# Designing a nanobody against a YdhG-like protein

The target is a YdhG-like domain-containing protein from the Terrabacteria group.

Target sequence: MEVDDYISSYPGEIQEILQEVRRRIHEAVPGAGEKTSYRIPTFTLDGKYFVYMAAWKKHLSVYPVPAGMEQELAPYLAAKGTLRFMFDKPIPYELIAEVAKRLAGNRR

Starting nanobody, numbered sequentially rather than by an antibody scheme: QVQLVESGGGLVRTGGSLRLSCAASGSYLLFLVYKWYRQAPGLQREWIATIEINAPPKYASSVEGRFTGSRENEETVYLYLNNLEPEDTAVYYCEVISRRTGRTYWGQGTQVTVSS

Predicted structure:
């Protein structure tokens, strides 16, 4: 399953959200690749996974939670290692991009 | 490490419905594959459903069409039991397998009793 196939399986408004997150991650992390790992969209840098995203029925999740952003991320913390963003609320795309940037940096 | 708690069992009449849940806690829950089993008195444990993220659930022929599994989030899988019959009476177990580690974890089970 490619990331495009994954995204196309969702309703149009959710597709738009997923594509925007995808775009923002690539902007924030130049050289990032992508694939589907365990049926989940996965972003890679230097052949190593650094961030995952998954759409659920009512929310988008981003994994894992980076260190050093505790104040900004507190409203979105969910299950251990999970950031959860409800589809019926504004999606903080800039925050998600910063999460991806932090996680890519932590790979070193 | 993953811990599991099944719930939602109970007593129901023939033709009734129940919703079972398997709630997981621990690390790396995204990578879990959930399976449901049941064990009727005097019988061996029987596989009944496999639920993977972003894949169609798979079912044993004995329950296909009547039982429906879903994974709503990282932590919880449901098994909807419809058109229940007395032979569905059993303890229902959730098993998870971590795709990251290959380790397997079991819950304690939840009792389903179907009366005539």
């Amino acid at each position: 399953m490619e990331v495009d196939d994954y995204i196309s399986s969702y309703p149009g408004e959710i597709q738009e959200i997923l594509q925007e997150v995808r775009r923002r991650i690539h902007e924030a992390v130049p050289g990032a690749g992508e694939k589907t790992s365990y049926r989940i969209p996965t972003f890679t840098l230097d052949g190593k996974y650094f961030v995952y995203m998954a759409a659920w029925k009512k929310h988008l999740s981003v994994y894992p939670v980076p260190a050093g952003m505790e104040q900004e991320l507190a409203p979105y913390l969910a299950a251990k290692g999970t950031l959860r963003f409800m589809f019926d609320k504004p999606i903080p795309y800039e925050l998600i991009a910063e999460v991806a940037k932090r996680l890519a940096g932590n790979r070193r | 490490q993953v811990q599991l708690v099944e719930s939602g069992g109970g007593l129901v009449r023939t033709g009734g419905s129940l919703r079972l849940s398997c709630a997981a806690s621990g690390s790396y829950l995204l990578f879990l594959v959930y399976k449901w089993y049941r064990q009727a008195p005097g019988l061996q444990r029987e596989w009944i459903a496999t639920i993977e993220i972003n894949a169609p659930p798979k079912y044993a022929s004995s329950v296909e069409g009547r039982f429906t599994g879903s994974r709503e989030n990282e932590e919880t899988v449901y098994l909807y039991l419809n058109n229940l019959e007395p032979e569905d009476t059993a303890v229902y177990y959730c098993e998870v397998i971590s795709r990251r580690t290959g380790r397997t974890y079991w819950g304690q089970g939840t009792q389903v009793t179907v009366s005539s």

All structures and outcomes here are computed predictions, and none has been tested by experiment.

## The CDR1 and CDR2 loops

What does G26->L + S27->G in CDR1, together with N54->D in CDR2, do to the starting design?

It is predicted to impair binding, so the starting design remains the current lead. Binder G26 and S27 only graze target K80, while N54 rests against target Y6 and hydrogen-bonds to the backbone of target R39. The mutant cannot be placed reliably on the target, so there are no new contacts to explain the loss.

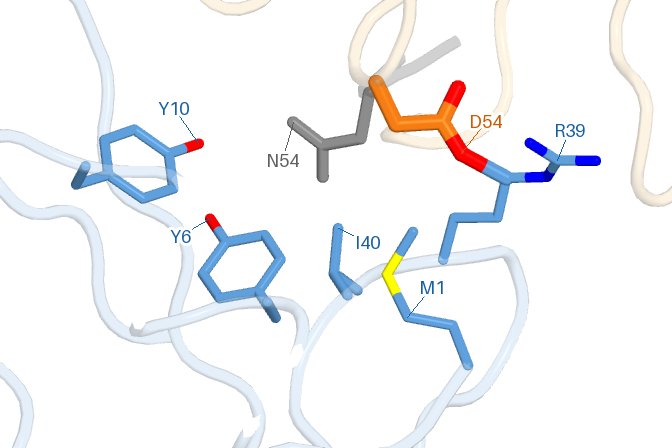
Binder N54->D near target Y6, Y10 and R39, with the old side chain gray, the new one orange and target residues blue. Throughout, dashed lines are the polar contacts of just the one model drawn; the discussion ignores those that don't recur across predictions.

How does L30->M in CDR1 fare?

It ranks far higher and becomes the current lead. Both side chains lie against target I40, Y52 and Y63. Binder F31 gains contact with target S37, while binder A55 leaves target R39. Methionine is longer than leucine and unbranched, so it probably adapts better to the same hydrophobic patch.

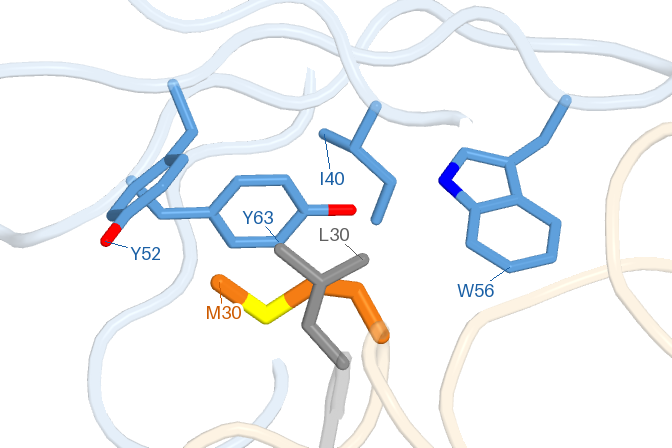
Binder L30->M among target I40, Y52, W56 and Y63.

## The CDR loops around target Y38 and R39

What follows from M30->L + N54->G + R100->E, one mutation in each CDR?

The design is predicted to bind far worse and is dropped. Leucine keeps methionine's partners, but binder F31 loses target S37. Glycine gives up the hydrogen bonds that binder N54 makes to target Y10 and the R39 backbone. Binder position 100 only brushes target Y38 with either charge. Undoing the previous step probably contributes, though the mutations are not separated here.

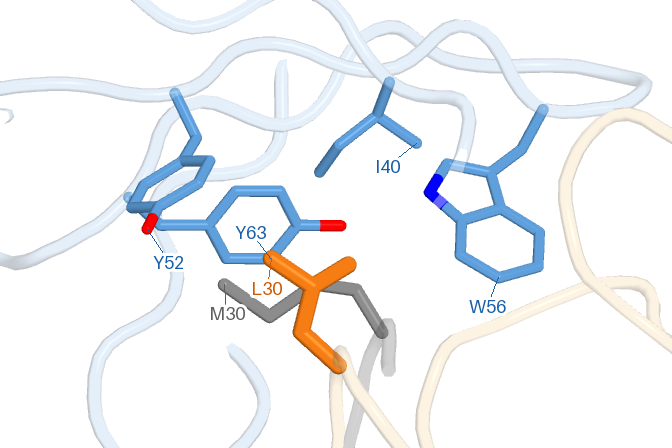
Binder M30->L beside target I40, Y52, W56 and Y63.

How does F31->Q + E52->Y + R99->A, also spanning the three CDRs, compare with the current lead?

It underperforms in silico by a wide margin. Binder F31 nestles among target S37, Y38, I40 and Y52, whereas polar glutamine only skims target Y52. Binder E52 loses its salt bridge to target R39, and its replacement finds no lasting partner. Alanine at binder position 99 no longer leans on target Y38, and binder I53 slips off target I40 and W56. Any of these losses could matter, and none of the mutations is kept.

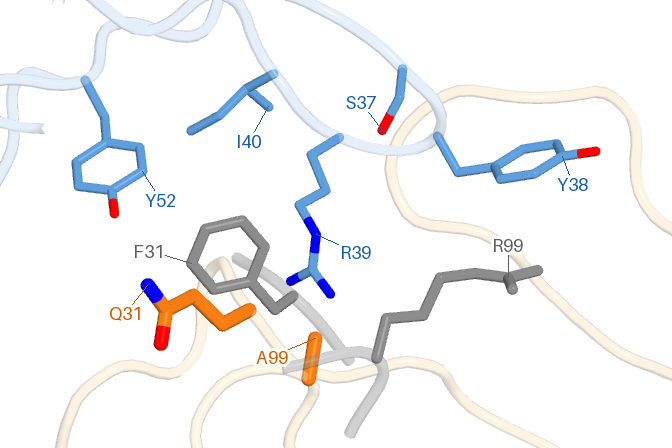
Binder F31->Q + R99->A with target S37, Y38, R39, I40 and Y52.

Does removing a hydroxyl from CDR1 with Y34->F make a difference?

The ranking is essentially unchanged, and Y34 stays. Neither ring makes lasting contact with the target, which probably explains why the hydroxyl matters so little.

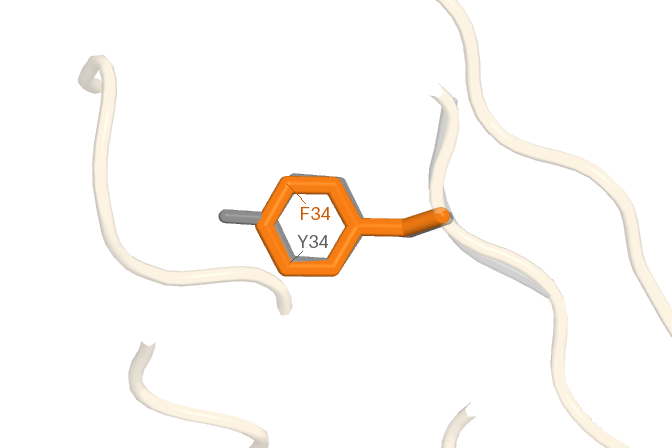
Binder Y34->F, with no target residue close enough to draw.

What happens with M30->L + R99->P + R100->F, in CDR1 and CDR3?

This step ranks far lower, leaving the current lead in place. Binder L30 touches target W56 instead of Y52, and binder F31 loses target S37 and I40. In CDR3, F100 settles against target Y38, but P99 gives up arginine's contact with that ring. Looser CDR1 packing and a backbone constrained by proline are both plausible causes.

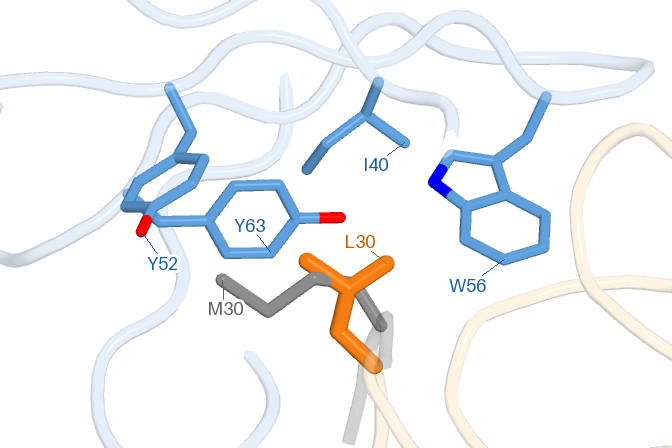
Binder M30->L with target I40, Y52, W56 and Y63.

## CDR2 and the edges of the interface

What is the effect of Y28->M + I53->Y + R99->Q, in CDR1, CDR2 and CDR3 respectively?

The combination is predicted to improve binding, and all three mutations join the current lead. Binder I53 touches target I40 and W56. Tyrosine keeps these, extends to target Y6, R39 and A54, and hydrogen-bonds to target Y6, Y10 and the A55 backbone. A ring with a polar tip seems well suited to this partly aromatic, partly polar site.

Binder M28 grazes target Y52, where Y28 has no stable contact, and Q99 stays against target Y38 while adding a backbone hydrogen bond to it. Binder N54 loses its hydrogen bonds to target Y10 and R39. Y53 changes the contacts most, but this step alone cannot assign the credit.

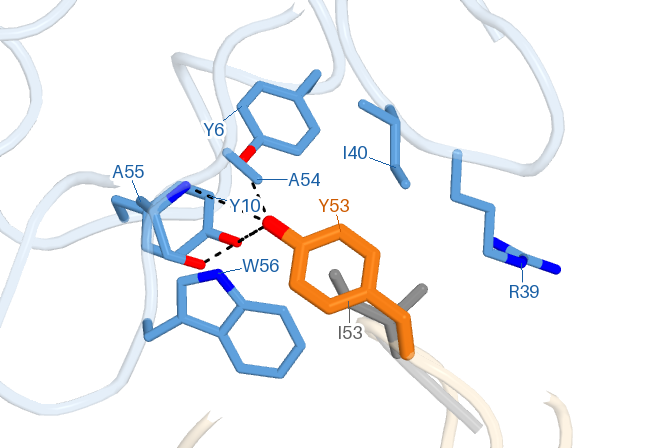
Binder I53->Y among target Y6, Y10, R39, I40, A55 and W56.

Where does S98->Q in CDR3 leave the design?

It outperforms the current lead in silico and is carried forward. Neither serine nor glutamine holds a contact with the target, although binder N54 gains a backbone hydrogen bond to target R39. The local contacts do not explain the gain, which might come indirectly through loop shape.

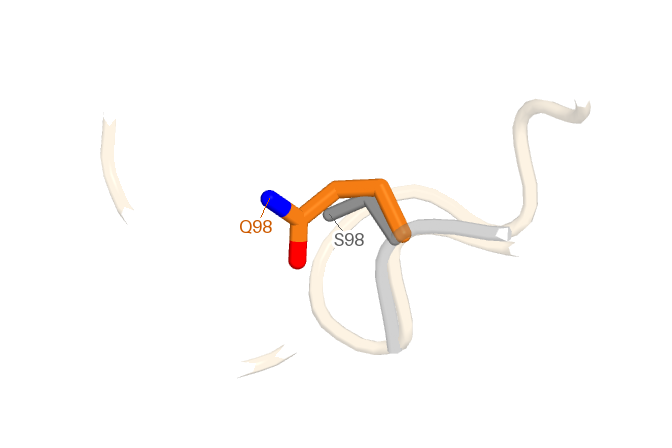
Binder S98->Q, with no target residue near enough to show.

What comes of stiffening CDR1 with S27->P?

Predicted binding stays about the same, so S27 is retained. Serine and proline both make only glancing contact with target K80, suggesting that this edge position contributes little.

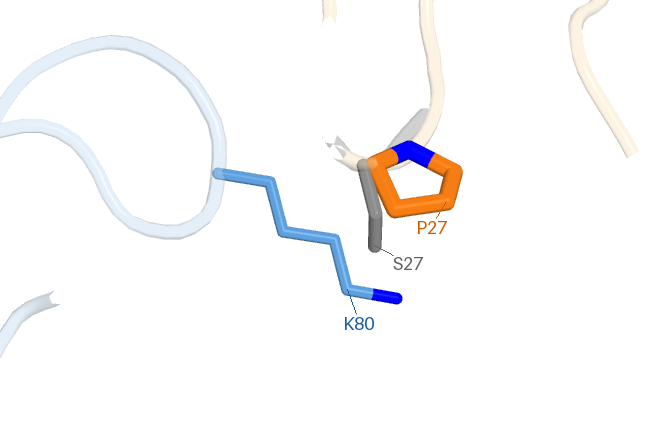
Binder S27->P near target K80.

## The surface around target I40 and W56

How does the current lead respond to Y53->L in CDR2?

The mutant is predicted to bind far worse, and Y53 stays. Leucine retains only target W56, losing the contacts with target Y6, R39 and I40 and all of tyrosine's hydrogen bonds. CDR1 loosens too, as binder M28 and M30 leave target Y52. A restored salt bridge from binder E52 to target R39 does not make up the difference. This single mutation shows that the predicted interface depends heavily on Y53.

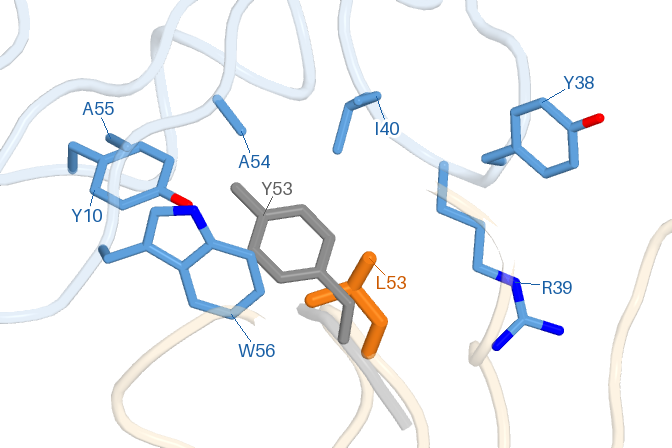
Binder Y53->L with target Y10, R39, I40, A55 and W56.

What does M30->L do by itself in the current lead?

It ranks lower and is not kept. Leucine still meets target I40 and Y63 but trades target Y52 for W56. Binder M28 also loses target Y52, and F31 loses target S37. This agrees with the earlier step in the opposite direction, and suggests that methionine helps seat the surrounding CDR1 residues.

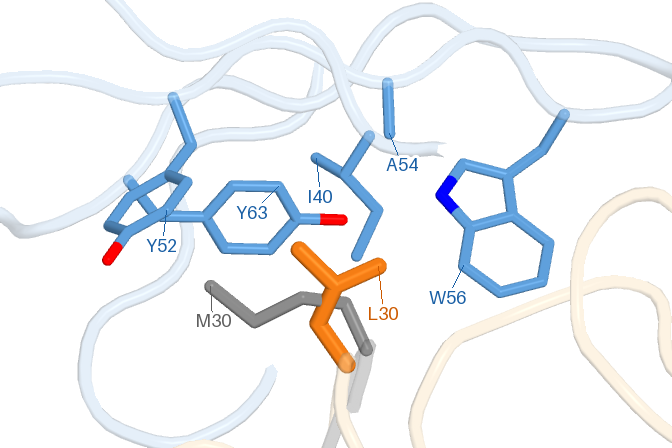
Binder M30->L among target I40, Y52, A54, W56 and Y63.

What about Y53->I, which restores the starting residue in CDR2?

It is predicted to impair binding severely, so the current lead stands. Isoleucine reaches target R39, I40 and W56, more than leucine does, but its side chain cannot hydrogen-bond to target Y6, Y10 or the A55 backbone. Binder M28 and M30 again leave target Y52. Hydrophobic bulk alone appears insufficient, although neither replacement separates the value of tyrosine's ring from that of its hydroxyl.

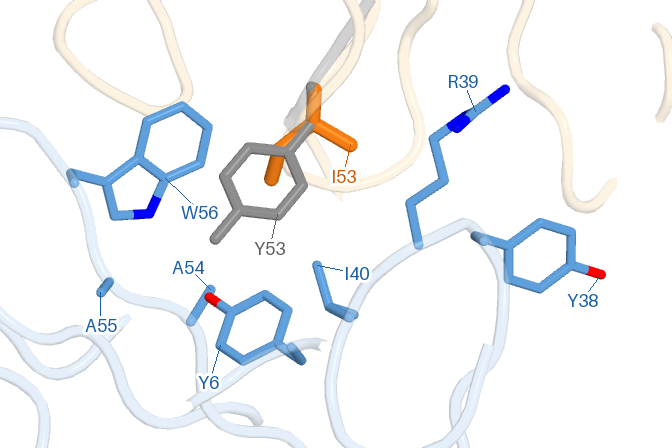
Binder Y53->I beside target Y6, R39, I40, A55 and W56.

## CDR1 and CDR3 along the target's tyrosines

How does M30->L + Q99->G + R100->F perform?

It underperforms heavily in silico and is set aside. Binder L30 again loses target Y52. G99 keeps the backbone hydrogen bond to target Y38 but has no side chain to lay against it. In the current lead, binder R100 lies along target Y38 and Y49 and hydrogen-bonds to Y49, whereas phenylalanine keeps only Y38. The drop is larger than for M30->L alone, so one or both CDR3 mutations probably add to the cost.

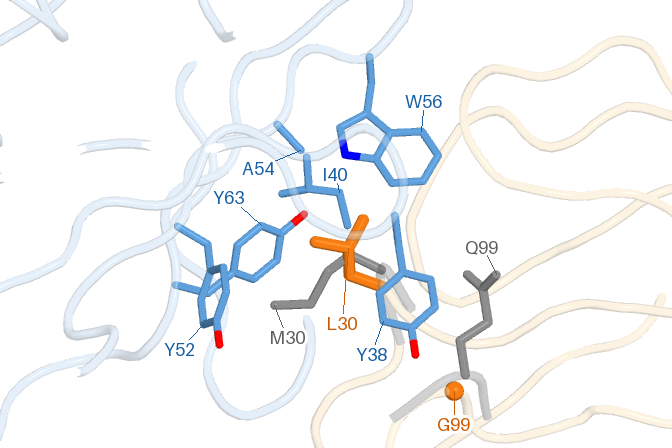
Binder M30->L + Q99->G with target Y38, I40, Y52, W56 and Y63.

What results from G26->L + M30->W + R100->E?

The design is predicted to bind worse, and none of the three is adopted. Binder W30 keeps target I40, Y52 and Y63 and also reaches P64 and G81, though binder M28 loses target Y52. E100 only skims target Y38 and Y49, without arginine's hydrogen bond. The cost may lie in tryptophan's bulk, the loss of arginine or both, so W30 cannot be judged on its own.

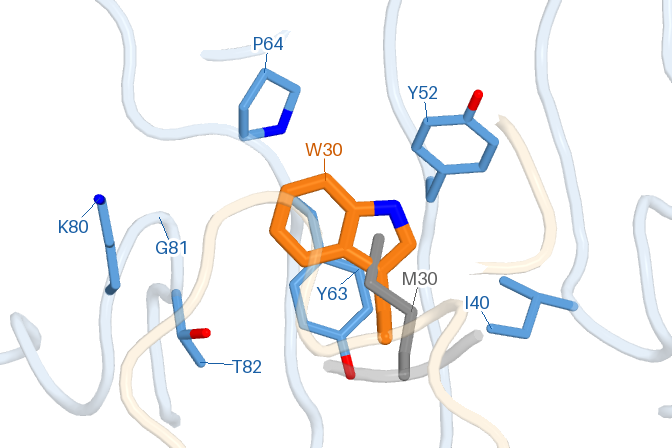
Binder M30->W among target I40, Y52, Y63, P64 and G81.

And what does G26->L in CDR1 do alone?

It ranks about level with the current lead, which keeps G26. Either residue just brushes target K80. Binder L29 gains contact with target A79 and K80, and binder E75 with A79, while R100 loses its hydrogen bond to target Y49. Extra contacts at the edge evidently need not raise the ranking, and this mutation is unlikely to explain the previous step's loss by itself.

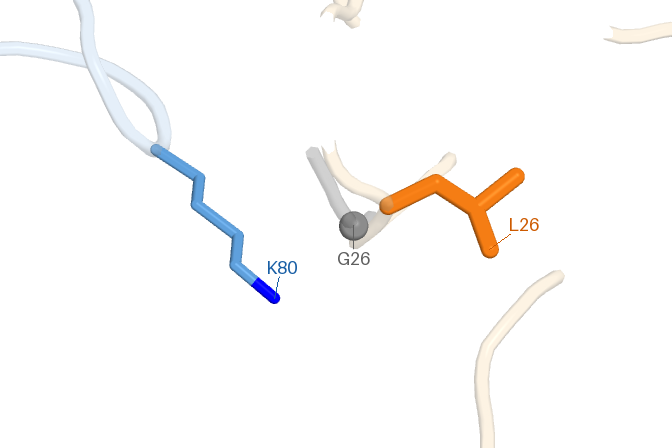
Binder G26->L near target K80.

How does F31->L in CDR1 affect the design?

It ranks lower, so F31 remains. Phenylalanine spans target S37, Y38, I40 and Y52, but leucine holds only Y38. Hydrogen bonds from binder N54 to target R39 and from binder R100 to target Y49 also disappear. Taken with the earlier glutamine variant, this suggests that the site calls for a broad aromatic face.

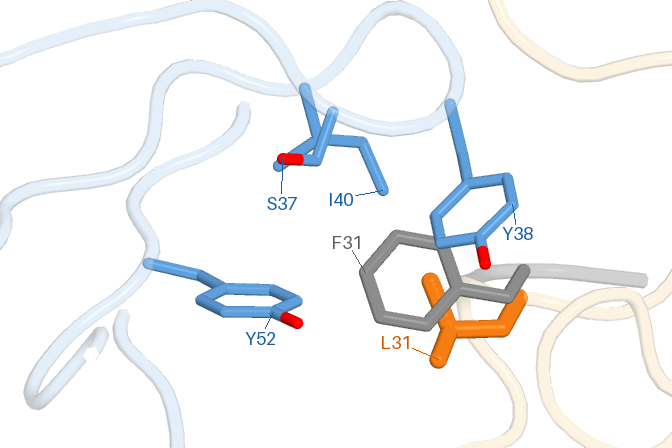
Binder F31->L with target S37, Y38, I40 and Y52.

## The whole interface

The best design overall carries Y28->M + L30->M + I53->Y + S98->Q + R99->Q. It ranks far higher than the starting nanobody, and its interface is predicted with confidence.

Final sequence: QVQLVESGGGLVRTGGSLRLSCAASGSMLMFLVYKWYRQAPGLQREWIATIEYNAPPKYASSVEGRFTGSRENEETVYLYLNNLEPEDTAVYYCEVIQQRTGRTYWGQGTQVTVSS

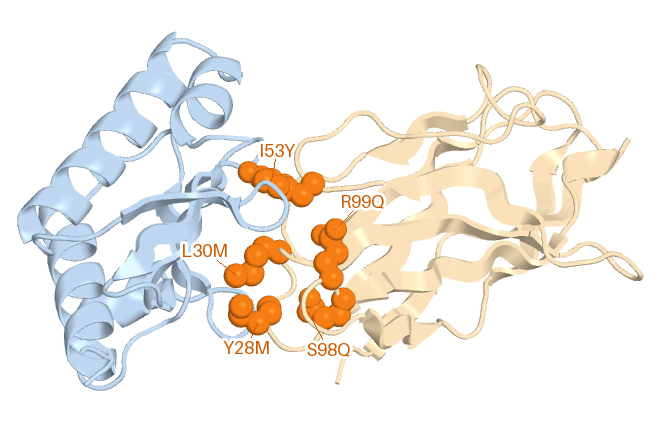
The final complex, with the target pale blue, the binder pale orange and side chains that differ from the start as orange spheres.

The predictions favor a binder that surrounds target I40 and its aromatic neighbors with flexible methionine at position 30, aromatic phenylalanine at 31 and tyrosine at 53, which also hydrogen-bonds to target Y6, Y10 and the A55 backbone. They also favor Q98, for no clear structural reason.

Binder M28 meets target Y52, Q99 meets target Y38, and R100 meets target Y38 and Y49, but these positions are only mutated in combinations, so their individual worth is uncertain. In the binder framework, R71 rests on target W56, E72 pairs with target K57, and E74 and E75 pair with target R84. E74 also hydrogen-bonds to target W56, H59, S61 and Y63. These contacts look worth preserving, though no step tests them.

The predictions disfavor leucine at binder positions 30, 31 and 53 and isoleucine at 53, and they give reason for caution in replacing R100. The single mutations tried at positions 26, 27 and 34, on or beyond the edge of the interface, offer no predicted gain.